How does a small protein grip a surface where charged and greasy side chains sit side by side? That is the problem posed by this site on Ferredoxin-2 from Cyanophyceae. Lysines, an arginine and a glutamate lie among aromatic and aliphatic groups, so a binder has to cover the nonpolar parts without leaving the charges stranded. Every structure here, and every effect on binding, comes from a computer model's assessment of the interface, and none is measured.

The target sequence is: MATYQVRLINKKRNLDITLPVDEDTTVLEAAEEAELDLPFSCHSGACSSCVGKVVEGEINQDDQTFLDEEQVAKGFVLLCVTYPRTDCTIRTHQEAYLV

The starting design, a helical minibinder of 94 residues, is: GNIDERDMRELARLIERLMGRDIFARKHFEKFAREPSEENADHLADYIANEVKDKHLREMRRFAERMARKYAGSRRYRYMAILFENLRRYLNMR

Computed backbone of the complex, before any changes:
């Protein structure tokens, strides 16, 4: 049972906060428990409302079904099914950039 | 809102050179060029500022500052003014 430091950033929204997130807790759930108002819709990895982008570190999002291979390779993640696997930094509110 | 095609081509060349073949950057650029608006200007500016690599940051910042000065207060090119002012601001947040 590992816990990682997950830094959530978005400079336009003045967001820079680091949360302890257990390896079996999604980043979105941890953010909700910390009372952060991150966007979401389905909680199941099938839509794009909760898109973030990993800037550093490793995550698991095996349950995601919305992002294509190129988006995943660029670092886009669905926070509602994203589990940390190292300390990591994730930029939030990235849905607009999936074009 | 008018677009200065010469300066937009210069931006396009800079994106290609400094950000490589980032298809998302190209799509944001094309969306702004096709339909200039405050929203599309902001999305393009924000994407560039977030994705340009640290080693290219100074050069992109200098370009943004030059363009922001050129279009400052322009009513004719208001969306280009918004684009470059936002790009300047967001790059300075890095």
């Amino acid at each position: 049972m590992a816990t990682y430091q997950v830094r959530l950033i978005n400079k336009k929204r003045n967001l820079d906060i680091t949360l302890p997130v257990d390896e079996d807790t999604t980043v979105l759930e941890a953010a909700e428990e910390a009372e952060l108002d991150l966007p979401f819709s389905c909680h199941s990895g099938a839509c794009s409302s909760c898109v973030g982008k990993v800037v550093e570190g490793e995550i698991n999002q095996d349950d995601q079904t919305f992002l294509d291979e190129e988006q995943v390779a660029k670092g886009f993640v669905l926070l509602c099914v994203t589990y940390p696997r190292t300390d990591c930094t994730i930029r939030t509110h990235q849905e607009a950039y999936l074009v | 809102g008018n677009i200065d095609e010469r300066d937009m081509r210069e931006l396009a060349r800079l994106i290609e050179r400094l950000m490589g073949r980032d298809i998302f950057a190209r799509k944001h650029f094309e969306k702004f060029a096709r339909e200039p608006s405050e929203e599309n200007a902001d999305h393009l500016a924000d994407y560039i500022a977030n994705e340009v690599k640290d080693k290219h940051l100074r050069e992109m910042r200098r370009f943004a500052e030059r363009m922001a000065r050129k279009y400052a207060g322009s009513r004719r090119y208001r969306y280009m003014a918004i684009l470059f002012e936002n790009l300047r601001r967001y790059l300075n947040m890095r």

It meets the target mainly through its second and third helices, with further contacts from the fifth. Each variant is made from the current lead, the best design so far, and is compared with it. Substitutions carry forward only when their variant takes the lead.

What happens when Lys27Arg is made in the binder's second helix?

The variant far outperforms the starting design in silico and becomes the current lead. Lys27 only rests against the target's Val99. Arg27 keeps that contact, hydrogen bonds to the Val99 backbone and forms a salt bridge with target Glu70, which the binder's Phe24 now also touches. Arginine's broad guanidinium group can serve several partners at once, which probably explains the gain.

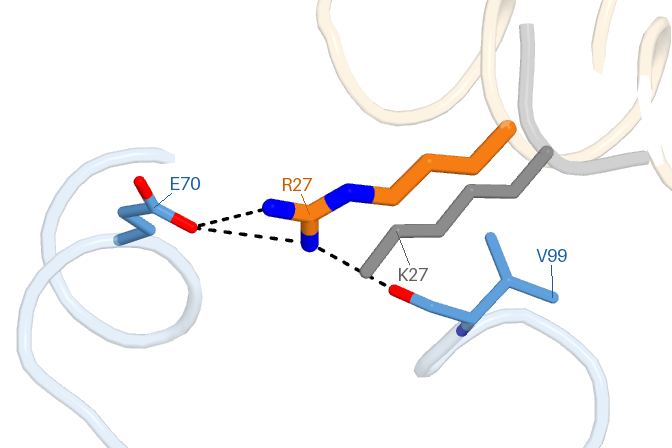
Lys27Arg is shown with target Glu70 and Val99, with the old side chain gray, the new one orange and the target's residues blue. Each close-up shows one of several predicted models, with close polar atoms joined by dashes; the discussion ignores those that don't recur across predictions.

How does Arg94His, at the binder's C-terminus, fare?

It brings a predicted loss. Both side chains only graze the target's Lys11, so their own contacts explain little. The neighboring binder residue, Met93, loses its backbone hydrogen bond to Lys11, which suggests an indirect cost.

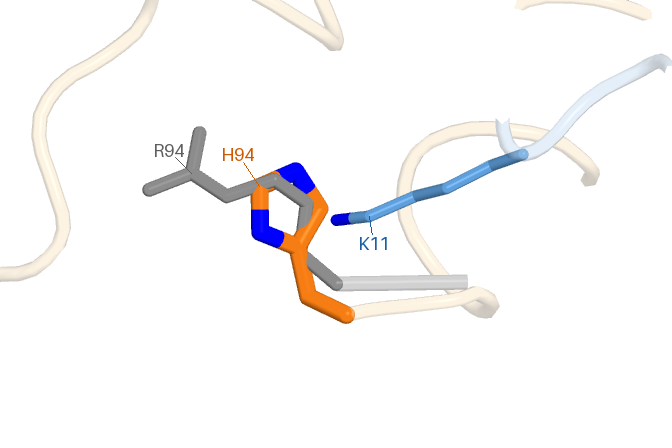
Arg94His is shown beside target Lys11.

What does His43Asn do in the third helix?

This variant underperforms the current lead in silico. His43 lies against the target's Ala96 and Tyr97, whereas the smaller asparagine hardly reaches either. The binder's Met93 also stops packing against target Lys11, so looser packing is a plausible cause.

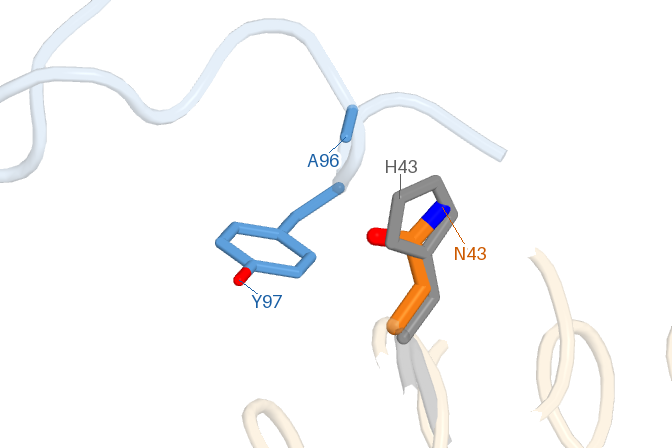
His43Asn appears with target Ala96 and Tyr97.

What if His43Asn is paired with the loop substitution Tyr77Arg?

The result is a predicted loss. Asn43 retains contact with the target's Tyr97 but gives up Ala96. Neither tyrosine nor arginine at binder position 77 engages the target steadily, and the pair fares much as His43Asn does alone.

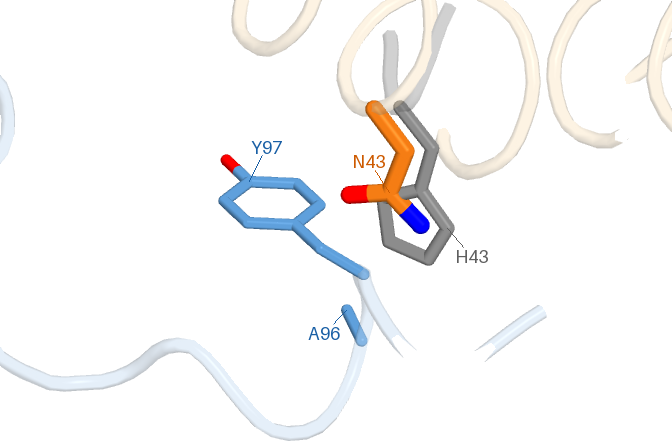
The His43Asn substitution of this pair is drawn with target Ala96 and Tyr97.

How does the design respond to Phe24Tyr in the second helix?

It underperforms by a wide margin in silico. Phe24 nestles among the target's Glu70, Gln71, Lys74, Phe76 and Val99, but with tyrosine the model cannot place the binder reliably. The only chemical difference is a hydroxyl group, so this spot may lack either the room or a hydrogen-bonding partner for it.

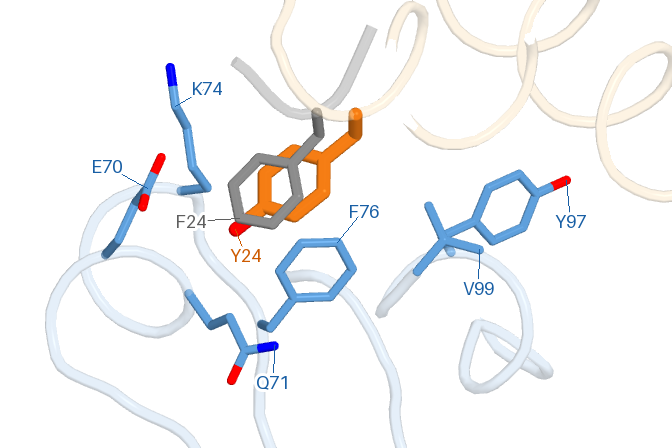
Phe24Tyr is shown among target Glu70, Gln71, Lys74, Phe76, Tyr97 and Val99.

What follows from Asp46Gln in the third helix?

A large predicted loss follows. Asp46 sits against the target's Lys12 and Tyr97, forming a salt bridge with the first and a hydrogen bond with the second. The variant yields no trustworthy arrangement of the complex. Glutamine is both neutral and longer, and either difference could contribute.

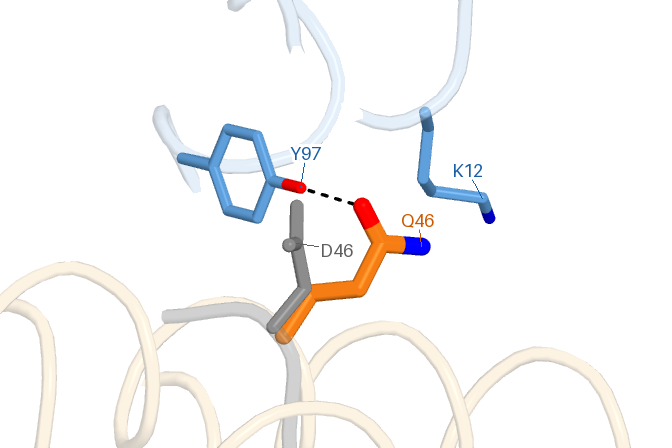
Asp46Gln is drawn with target Lys12 and Tyr97.

And if Phe24Ile and Asp46Ala are made together?

The pair underperforms in silico. Ile24 keeps the phenylalanine's contacts except for target Val99, while Ala46 still touches target Tyr97 but loses the hydrogen bond and its hold on Lys12. Elsewhere, binder Asp42 and Glu51 lose their salt bridges to target Lys12 and Lys74 respectively, and binder His43 leaves Tyr97. In exchange, binder Asp22 packs against Lys74, Arg27 pairs with target Asp68, and His28 hydrogen bonds to the Tyr97 backbone.

The two effects cannot be separated. Still, alanine also removes the charge at position 46 and this variant suffers less than Asp46Gln, which hints that glutamine's bulk is part of its problem.

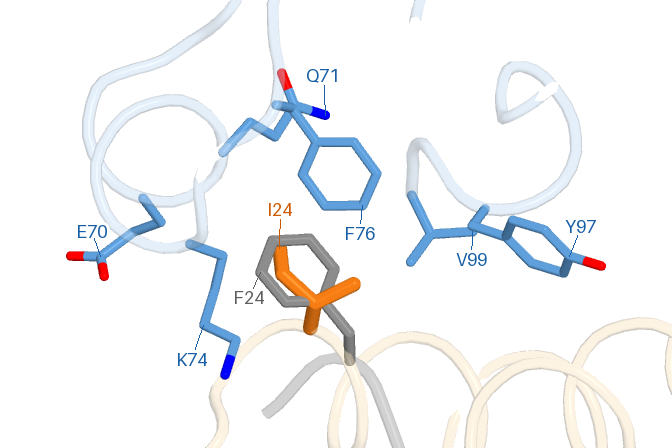
Phe24Ile appears among target Glu70, Gln71, Lys74, Phe76, Tyr97 and Val99.

What is the effect of Asn50Gln in the third helix?

It is a predicted loss. Like asparagine, Gln50 leans on the target's Arg91, and it adds a hydrogen bond to target Gln94. The contacts do not explain the outcome, but they show that an extra hydrogen bond need not improve a design.

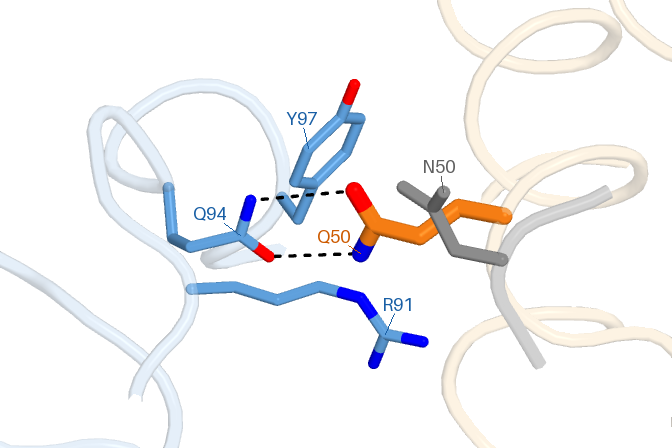
Asn50Gln is shown with target Arg91, Gln94 and Tyr97.

How does Asp42Gly, earlier in the same helix, turn out?

The predicted loss is large. Asp42 forms a salt bridge with the target's Lys12, and with glycine the binder's position becomes uncertain. Glycine removes the charge and also tends to destabilize helices, so the damage may involve the fold as well as the interface.

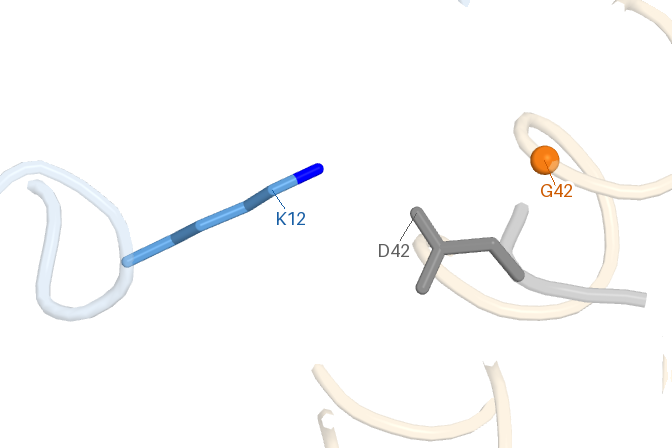
Asp42Gly is drawn beside target Lys12.

What about His43Asn together with Ala72Glu in a loop?

In silico, this combination underperforms the current lead. Binder position 72 has no lasting contact with the target before or after. Asn43 again touches target Tyr97 without Ala96, in keeping with the earlier variants that carry it.

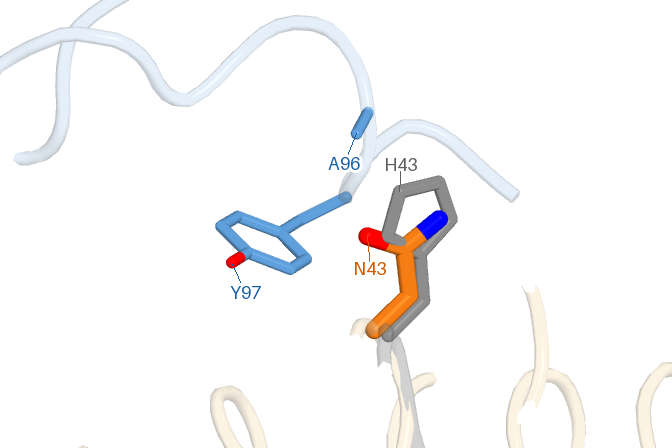
His43Asn in this variant is shown near target Ala96 and Tyr97.

What comes of combining His28Arg in the second helix with Asp42Tyr in the third?

They produce a large predicted loss. In the current lead, His28 lies against the target's Tyr97 and Val99, and Asp42 pairs with target Lys12. The variant has no dependable docking geometry. Putting a charge on a nonpolar patch and replacing an acid with a bulky ring could each be harmful, and their shares are unknown.

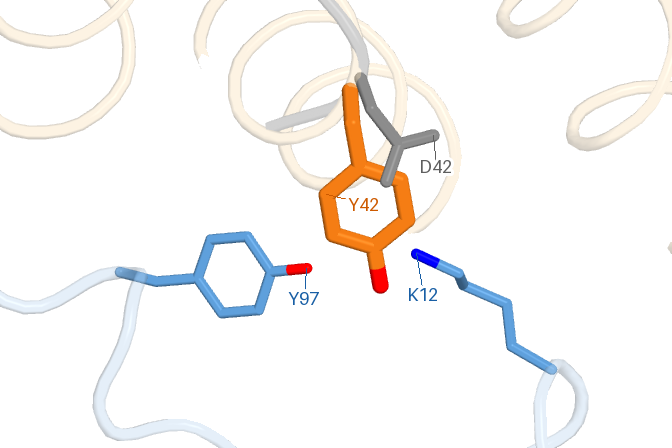
Asp42Tyr is shown with target Lys12 and Tyr97, with the variant laid onto the earlier design's pose.

How does Asn50Glu compare with the current lead?

It underperforms in silico. Where asparagine simply rests on the target's Arg91, glutamate makes a salt bridge and a backbone hydrogen bond with it. These look favorable and leave the loss unexplained, although an acid next to the binder's Glu51 might compete for the same arginine.

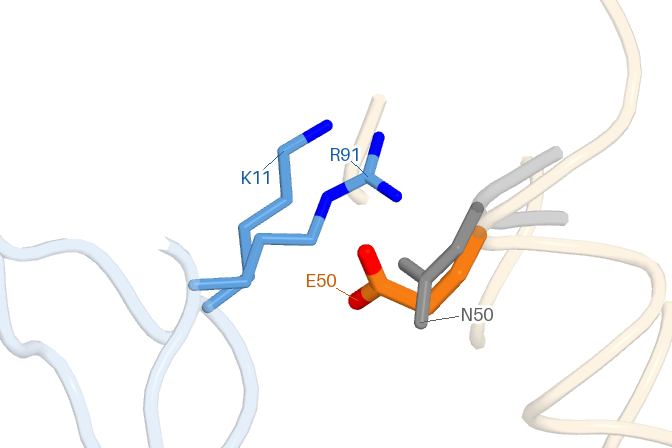
Asn50Glu appears with target Lys11 and Arg91.

What happens with Asp22Ser, in the loop before the second helix, plus Asn50Lys?

The variant underperforms heavily in silico. Asp22 normally pairs with the target's Lys74, and Asn50 touches target Arg91, but the model now settles on no convincing complex. Serine cannot form the salt bridge, and lysine would bring a positive charge near the arginine. Either could matter on such a basic patch.

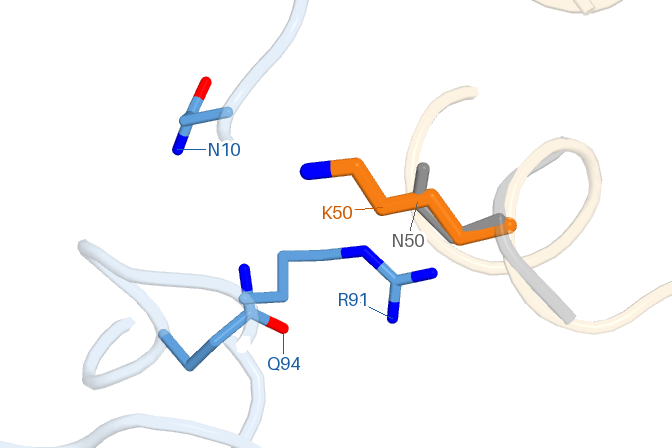
Asn50Lys is drawn with target Asn10, Arg91 and Gln94, with the variant superimposed on the earlier design's pose.

Where do Ile23Leu in the second helix and Glu51Ile in the third leave the design?

They leave it with a large predicted loss. Ile23 touches the target's Glu70, while Glu51 forms salt bridges with target Lys53, Lys74 and Arg91. The variant's placement is too uncertain for new contacts to be read. Removing the acid from that positive cluster seems the likelier cause, though neither substitution is tested alone.

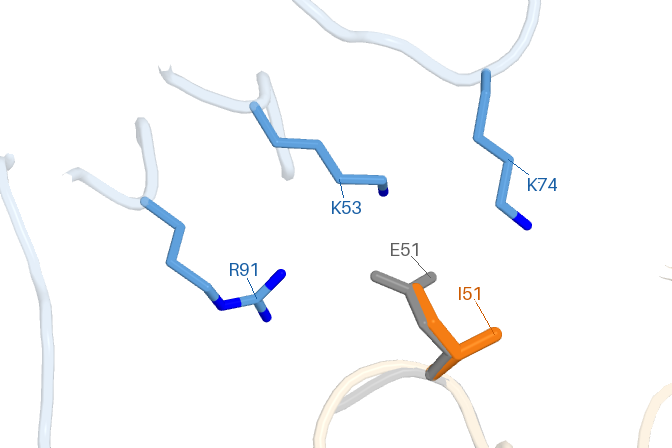
Glu51Ile is shown with target Lys53, Lys74 and Arg91, with the variant overlaid on the earlier design's pose.

What does Asp22Met do by itself?

It causes a large predicted loss. Methionine cannot reproduce the aspartate's salt bridge to the target's Lys74, and no reliable binding mode emerges. Together with the variant containing Asp22Ser, this suggests that the loop needs its negative charge.

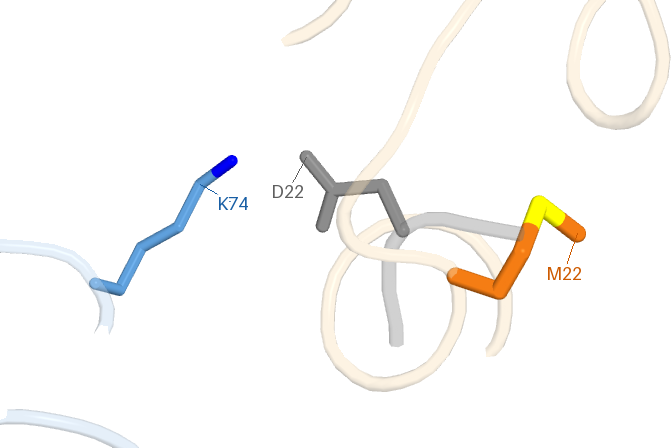
Asp22Met is drawn beside target Lys74, with the variant placed in the earlier design's pose.

How does Tyr90Ile in the fifth helix perform?

It falls far short of the current lead in silico. Tyr90 lies against the target's Lys12, and with isoleucine the model loses confidence in where the binder sits. An aromatic ring offers a broad face to a lysine's hydrocarbon chain, which a shorter, branched side chain probably cannot match.

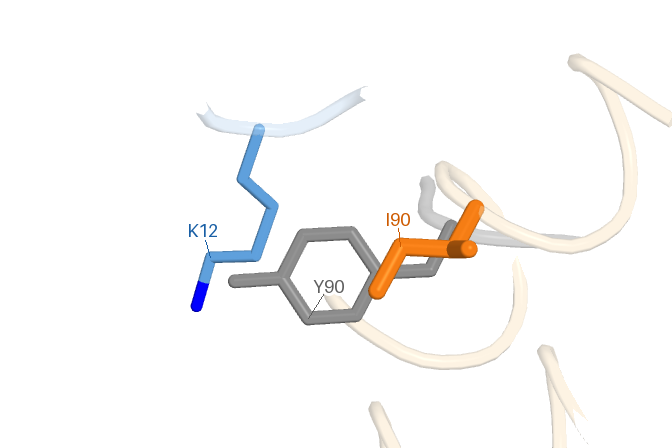
Tyr90Ile appears next to target Lys12.

What results when His28Leu is combined with His43Asn?

The result is a large predicted gain, and this variant becomes the current lead, keeping Arg27. Leu28 touches the target's Tyr97 and Val99, as histidine does, while Asn43 keeps Tyr97 and gives up Ala96.

Because His43Asn alone underperforms, the improvement points to His28Leu, at least in this pairing. Its partners are unchanged, so the likely reason is that nonpolar leucine suits a tyrosine ring and a valine better than polar histidine does. Whether Asn43 helps once Leu28 is present is untested.

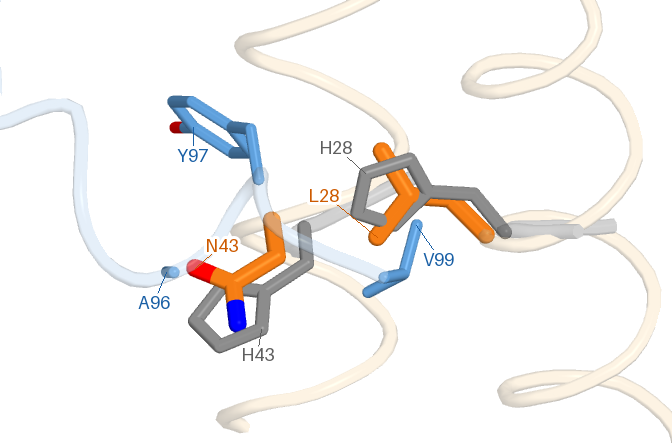
His28Leu and His43Asn are shown with target Ala96, Tyr97 and Val99.

How do Arg27Asn and Glu51Asn affect this lead?

Together they bring a large predicted loss. Asn27 preserves the packing and backbone hydrogen bond with the target's Val99 but loses the salt bridge to Glu70. Asn51 offers only a hydrogen bond to target Lys53 in place of salt bridges to Lys53, Lys74 and Arg91. Neutral amides appear to be poor replacements for these charges, though the cost cannot be divided between the positions.

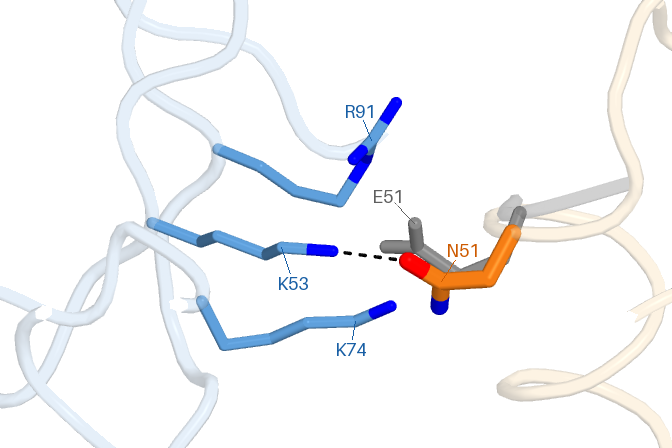
Glu51Asn is drawn with target Lys53, Lys74 and Arg91.

What does Asn50Asp change?

The variant underperforms the current lead in silico. Asp50 rests on the target's Arg91 as asparagine does, without forming a salt bridge, and the binder's Asn43 loses contact with target Tyr97. That lost packing may contribute, while the added charge finds no new partner.

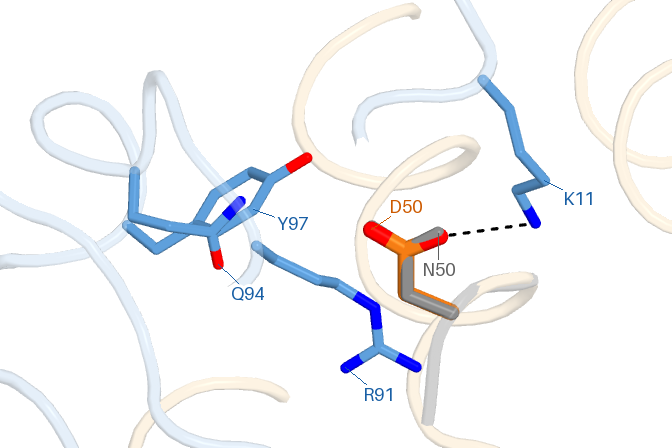
Asn50Asp is shown with target Lys11, Arg91, Gln94 and Tyr97.

Which design is best overall?

It is the one carrying Lys27Arg, His28Leu and His43Asn. It far outperforms the starting design in silico, and its interface is predicted with confidence.

Its sequence is: GNIDERDMRELARLIERLMGRDIFARRLFEKFAREPSEENADNLADYIANEVKDKHLREMRRFAERMARKYAGSRRYRYMAILFENLRRYLNMR

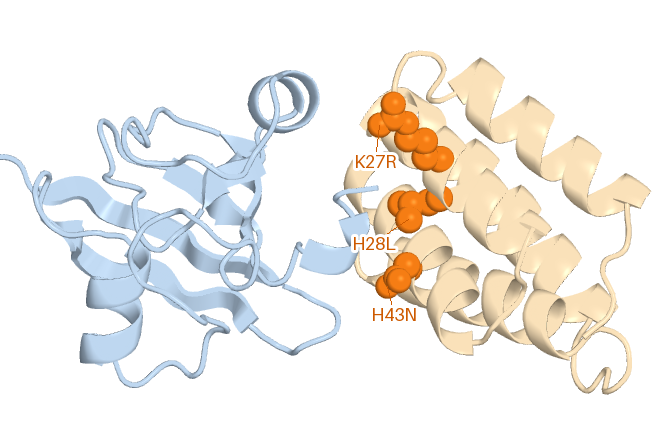
The whole final complex is shown with the target pale blue, the binder pale orange and the side chains that differ from the start as orange spheres.

So what does this target want from a binder?

The predictions favor charges matched to particular partners. On the binder, Asp22 faces target Lys74, Asp42 faces Lys12, and Glu51 meets the cluster of Lys53, Lys74 and Arg91. The short binder Asp46 lies against Lys12 and hydrogen bonds to target Tyr97. At binder position 27, arginine is favored, linking target Glu70 to the Val99 backbone.

Between these charges, the predictions favor close nonpolar packing: phenylalanine at binder position 24 beside target Phe76, leucine at 28 against Tyr97 and Val99, and tyrosine at 90 along Lys12. Asparagine at 43 is supported only in the company of Leu28.

The predictions argue against removing the interface acids, adding a hydroxyl to Phe24 or trading the ring of Tyr90 for isoleucine. They also favor keeping the binder's Arg94 and Asn50. Every replacement tried at position 50 comes with a predicted loss, even when it adds a hydrogen bond or a salt bridge.